Target, a bacterial nuclear transport factor 2 family protein: MGIAENKQVVSGFIDALSSGNLKALDAALAEDATWWLPGSLPVSGTHRGKKGIFEGFLAKAGPLFQPGSLAIEVRNTIAEGDCVAVEWIARGKTVKGKPYENYYHIMFEVKNGKVQTVREYVDTLYAKEVLFS

Starting binder: DEDEEEEDEEELRNLFLLLFMILQEMQRLIRNGGNGEEDEEQLEWLEEMLEEVIEEIEEKLEEMQ

Predicted structure:
């Protein structure tokens, strides 16, 4: 697949993530996809396969936001080969009523029209203090 | 042993969190008066996923007996 198609796959994935569209997220992920986050958050580390990603990461992080409050502003997208690097700002409101605004740089790998790898670089100190405390 | 019990309890907790997330999304779609095929397809998919998660919870509880 070409770079334009890979960017489209990632763009659709981001739209599904920000809207909470679980069906679309499931459809966009490869069966053996991995999603990694750095640091020492409850969700840090590598989540493997759709089951690992949904149970180990999405289910732990998603409900911390008020439903419908999360918005992702894409700042830049760069692609080469199978890789798509995205810079974004996520804004929302936590279930405790705190405003959330964090800055992300994510490396995606796309294979066979599916998101194969997600490496999510984010301010984990901020996330720990605002989301996981 | 204690390590296996902690892993089993964490797995159960994660399954219940997933169940809650599925129910929350279903409720959102119903409250918004979901119109159109896309919302109906999402609800159908969520219902199938809900059944699968409930089944996994039941299986896990049986394993922990």
């Amino acid at each position: 697949m070409g770079i334009a198609e890979n960017k489209q796959v990632v763009s659709g994935f981001i739209d599904a993530l920000s809207s909470g569209n679980l069906k679309a997220l499931d459809a966009a992920l490869a069966e053996d996809a991995t999603w990694w986050l750095p640091g020492s958050l409850p969700v840090s580390g590598t989540h493997r396969g759709k089951k690992g990603i949904f149970e180990g990461f999405l289910a732990k992080a998603g409900p911390l936001f008020q439903p419908g409050s999360l918005a992702i502003e894409v700042r830049n997208t760069i692609a080469e080969g199978d890789c798509v690097a995205v810079e974004w700002i996520a804004r929302g409101k936590t279930v405790k009523g705190k405003p959330y605004e964090n800055y992300y740089h994510i490396m995606f790998e796309v294979k066979n029209g599916k998101v194969q790898t997600v490496r999510e670089y984010v301010d984990t100190l901020y996330a720990k203090e605002v989301l996981f405390s | 042993d204690e390590d296996e019990e902690e892993e089993d309890e964490e797995e159960l907790r994660n399954l219940f969190l997933l169940l809650f997330m599925i129910l929350q999304e279903m409720q959102r779609l119903i409250r918004n008066g979901g119109n159109g095929e896309e919302d109906e397809e999402q609800l159908e998919w969520l219902e199938e996923m809900l059944e699968e998660v409930i089944e996994e919870i039941e299986e896990k509880l049986e394993e922990m007996q």

Every structure and binding outcome here comes from computation, not from experiment.

## Candidate 1

Q: What does E25M, in the binder's first helix, do?

A: Predicted affinity holds level. E25 only grazes the target's S19 and G20, while methionine rests against target L22. That hydrophobic contact brings no clear gain, so the starting design remains the running best.

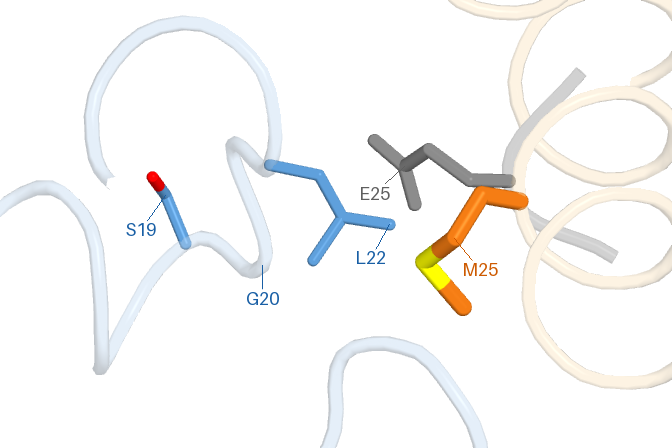
E25M near target S19, G20 and L22, with the old side chain gray, the new one orange and target residues blue. The close-ups each come from a single predicted structure, whose polar contacts are dashed; the text goes by what most predictions agree on, which may be fewer bonds.

## Candidate 2

Q: How does E25D+W45F, with a mutation in each helix, fare?

A: The pair is expected to enhance affinity and becomes the running best. The shorter D25 lies against target L22 and hydrogen-bonds to its backbone. F45 keeps tryptophan's contacts with target L22, K23 and D26 using a smaller ring. Elsewhere, binder Q42 gains contact with target K23, and binder L18 loses target A59. Since the mutations arrive together, neither can take the credit alone.

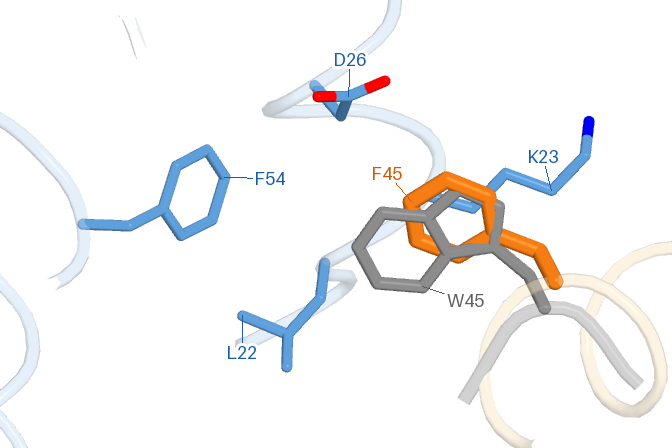
W45F with target L22, K23, D26 and F54.

## Candidate 3

Q: What if D25Q puts a longer, neutral side chain there?

A: Predicted binding is about the same, and D25 stays. Glutamine gives up both interactions with target L22 and leans on target G20. Binder L18 regains target A59, while binder Q42 moves from target K23 to N21. The backbone hydrogen bond therefore seems dispensable, at least when other contacts can adjust.

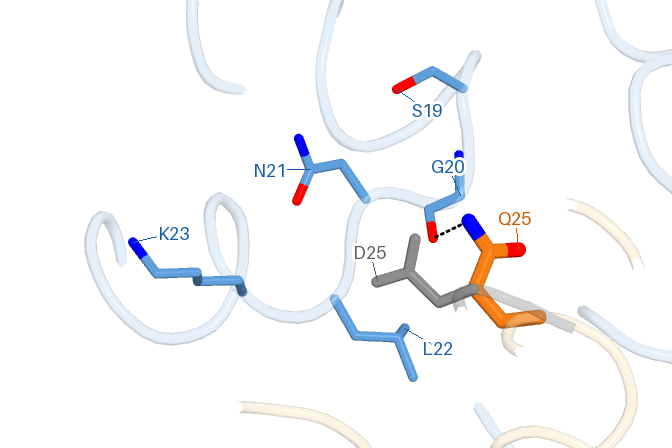
D25Q with target S19, G20, N21, L22 and K23.

## Candidate 4

Q: What follows from I22H, in the first helix?

A: This candidate is far less likely to bind, by the model, and is dropped. The binder's I22 sits against the target's L22, an aliphatic pairing that sheds water well. With histidine, the binder has no reliably predicted placement. A polar, rigid ring probably suits this greasy spot poorly.

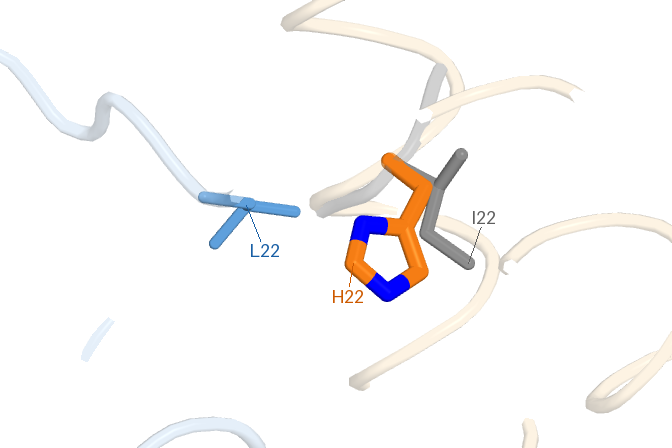
I22H, laid onto the earlier design's pose, beside target L22.

## Candidate 5

Q: How does M21L, one hydrophobic residue for another, compare?

A: Predicted affinity rises, making this the running best. M21 touches target L58, A59 and P63. Leucine keeps L58 and P63, leaves A59, and reaches target L22 and G62. Its branched, less flexible side chain may fit more snugly here, where the target's glycine leaves room to approach the helix.

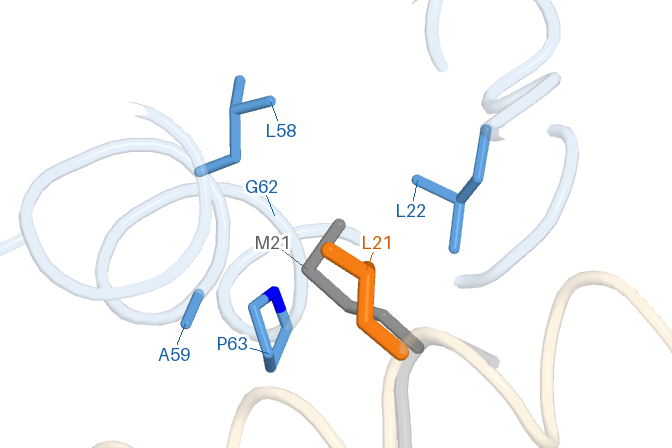
M21L with target L22, L58, A59, G62 and P63.

## Candidate 6

Q: Does E63Q, near the end of the second helix, matter?

A: Expected affinity hardly moves. Neither side chain makes lasting contact with the target, which probably explains why removing the charge does so little. E63 is retained.

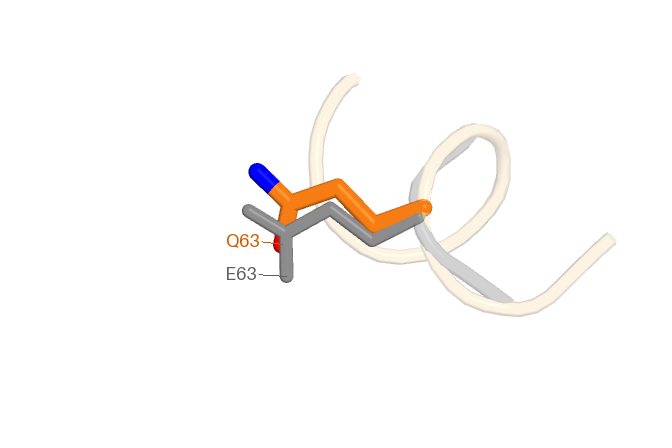
E63Q, with no target residue close enough to be drawn.

## Candidate 7

Q: What happens with L21E?

A: Predicted affinity falls sharply, so L21 stays. Leucine nestles among target L22, L58, G62 and P63, but the glutamate variant yields no trustworthy complex. Those residues offer no positive charge to a carboxylate, and burying one among them would likely be costly.

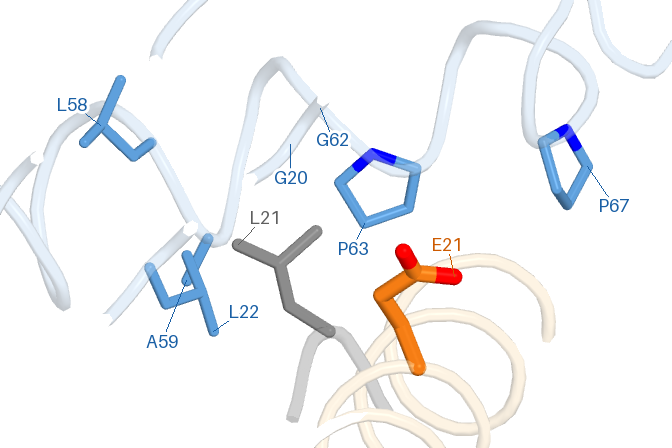
L21E with target G20, L22, L58, A59, G62, P63 and P67.

## Candidate 8

Q: What is the effect of L17G, which removes a side chain from the first helix?

A: The result is a better predicted binder and the new running best. L17 presses against target A59 and P63, whereas glycine only brushes them. The contacts do not explain the gain, and glycine usually destabilizes helices. One possibility is that leucine crowds this part of the target.

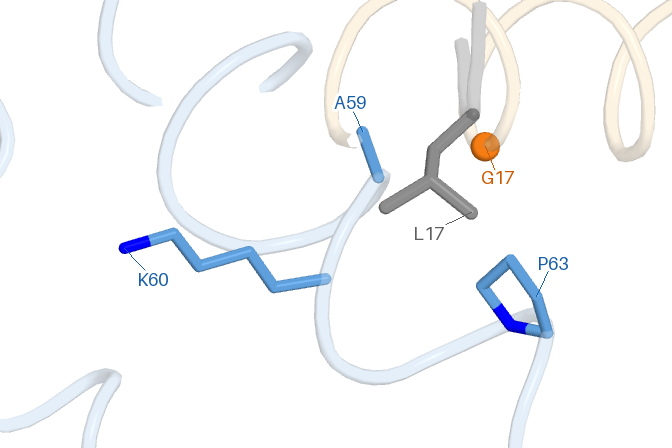
L17G with target A59, K60 and P63.

## Candidate 9

Q: How does D25T, another short polar residue, perform?

A: It is expected to reduce affinity and is not kept. Threonine loses the hydrogen bond to target L22 and only skims that residue and G20. Binder I22 also loses target L22, and binder L21 loses target G62. Meanwhile, binder N14 shifts from target K60 to E55, and binder L18 picks up target E55 and A59.

Glutamine also lacks the hydrogen bond without a predicted penalty, so that loss alone is a weak explanation. Threonine's branch close to the backbone may instead disturb the neighboring hydrophobic contacts.

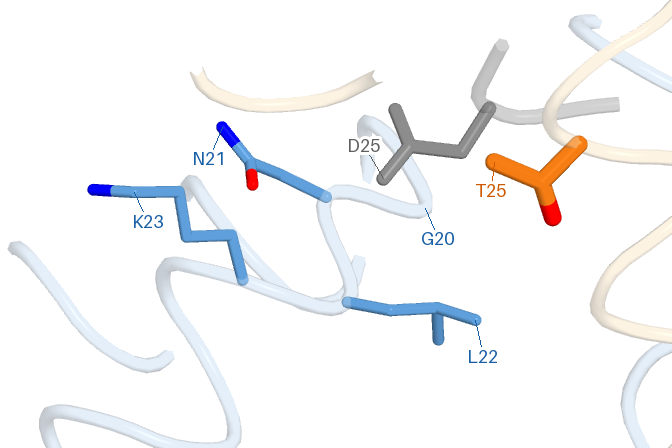
D25T with target G20, N21, L22 and K23.

## Candidate 10

Q: What comes of D8T+E56K, one mutation in each helix?

A: Predicted affinity is essentially unchanged, and neither is carried forward. Binder position 8 stays clear of the target with either residue. Binder E56 forms a salt bridge with target K51 but sits near the like-charged target E55. Lysine bridges to E55 instead, apparently an even trade.

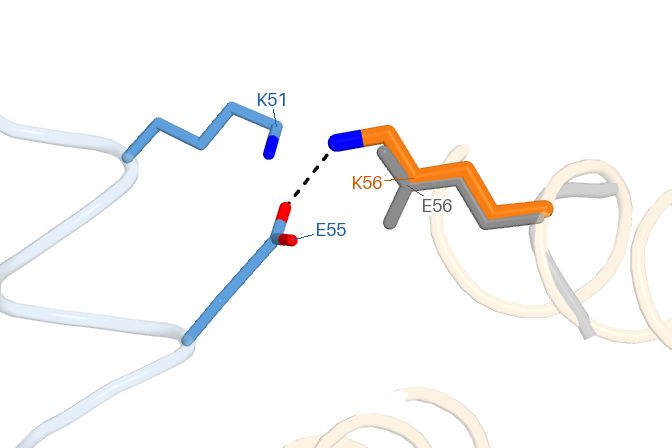
E56K with target K51 and E55.

## Candidate 11

Q: And L21D, with a side chain shaped much like leucine's?

A: This is a much poorer predicted binder, and it is set aside. Leucine contacts target L58, G62 and P63 in the running best, while with aspartate the model cannot settle on a binding arrangement. Together with L21E, this suggests that the site needs nonpolar character and rejects negative charge at either length.

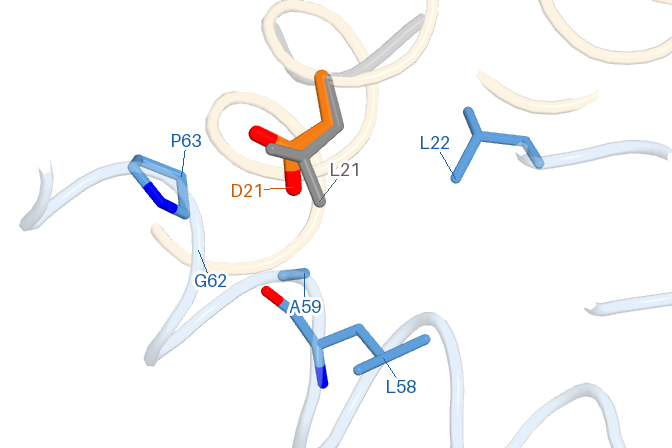
L21D, laid onto the earlier design's pose, with target L22, L58, A59, G62 and P63.

## Candidate 12

Q: What does the charge reversal E7R do early in the first helix?

A: The binder is about as likely to bind as before, by the model. Neither glutamate nor arginine engages the target consistently, so the new charge seems to have no partner. The running best keeps E7.

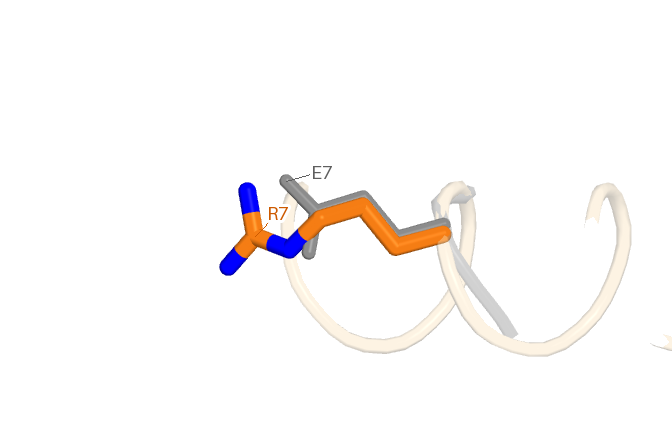
E7R, with no target residue near enough to be drawn.

## Candidate 13

Q: How does Q24N+E37A fare?

A: Predicted binding stays similar, and the pair is not adopted. The shorter N24 still meets target P67, which binder F20 now touches too. Binder position 37, in the second helix, is away from the target before and after. The extra contact brings no evident benefit.

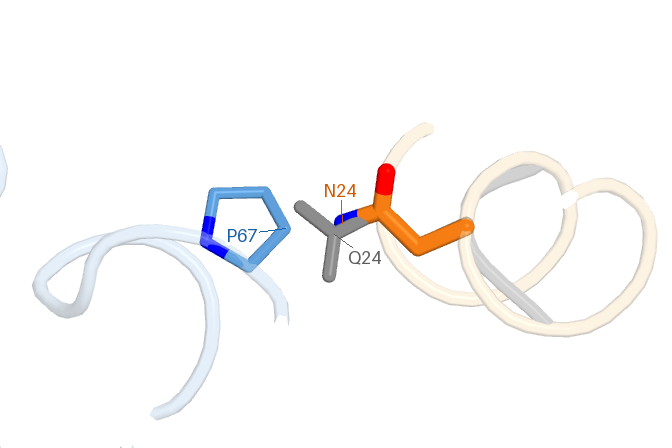
Q24N beside target P67.

## Candidate 14

Q: What does E56K do on its own?

A: Expected affinity is steady, so E56 remains. The salt bridge again switches from target K51 to target E55. With opposite charges close together on the target, either charge on the binder can find a partner, which plausibly explains the tie.

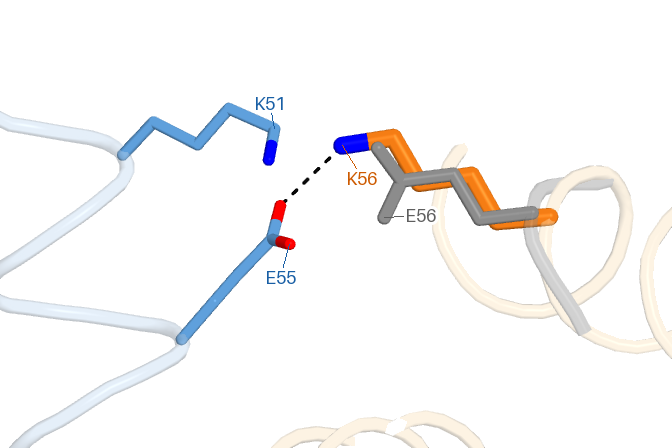
E56K alongside target K51 and E55.

## Candidate 15

Q: What about Q42T, in the second helix?

A: Predicted affinity changes little, and Q42 is retained. In the running best, glutamine hydrogen-bonds to target N21 and lies against target K23. The shorter threonine keeps only the K23 contact. The bond may be worth little because water can satisfy the same polar groups.

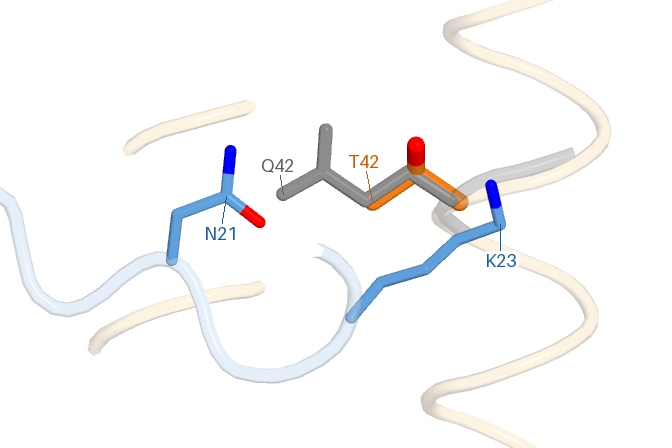
Q42T with target N21 and K23.

## Candidate 16

Q: What happens when Q24D adds a negative charge to the first helix?

A: Predicted binding is comparable, and Q24 stays. Aspartate touches target P67 just as glutamine and asparagine do. This contact appears tolerant of both length and charge, unlike the one at binder position 21.

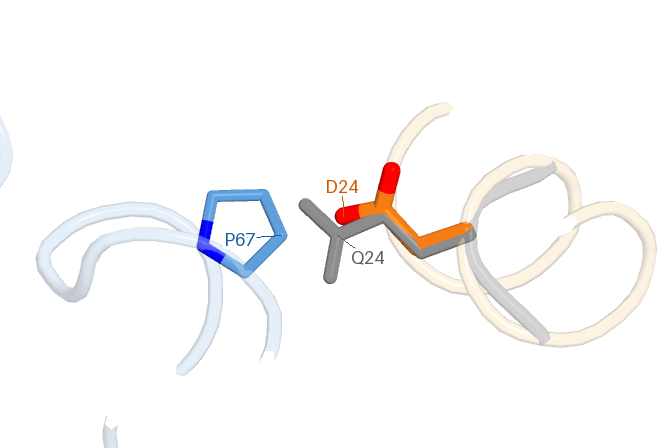
Q24D beside target P67.

## What this target wants

The best design overall is candidate 8, carrying L17G+M21L+E25D+W45F. It is a far better predicted binder than the start, with a confidently modelled interface.

Final binder: DEDEEEEDEEELRNLFGLLFLILQDMQRLIRNGGNGEEDEEQLEFLEEMLEEVIEEIEEKLEEMQ

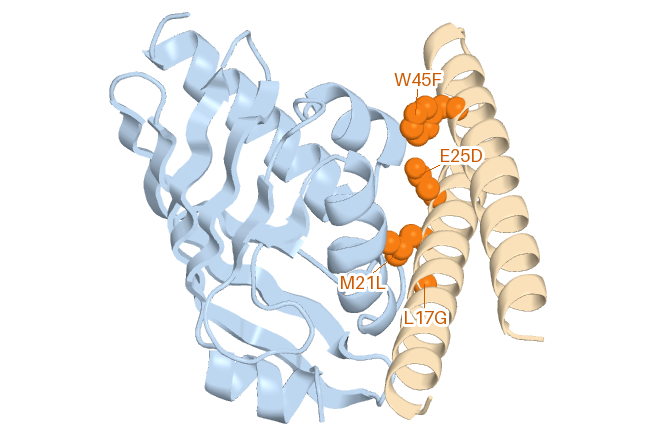
The final complex, with the target pale blue, the binder pale orange and side chains that differ from the start as orange spheres.

The predictions favor a hydrophobic center. Binder L21 covers target L58, G62 and P63, where leucine does better than methionine. Binder I22, F45, L46 and M49 gather around target L22, while binder L18 and M49 meet target F54 and binder F20 meets target P63. Of these, only positions 21, 22 and 45 are tested by mutation.

Nearby, the model prefers glycine to leucine at binder position 17, facing target A59 and P63, though the reason is uncertain. Aspartate and glutamine serve about equally at position 25. Phenylalanine suits position 45, but its contribution is never isolated.

The polar edge looks more forgiving. Binder position 24 accepts glutamine, asparagine or aspartate, position 42 glutamine or threonine, and position 56 either charge. The salt bridge from binder E10 to target K60 and the hydrogen bond from binder R28 to the backbone of target S19 remain untested. Mutations away from the interface offer no predicted gain.

Above all, the predictions favor avoiding acidic residues at binder position 21 and histidine at 22, with a smaller warning against threonine at 25.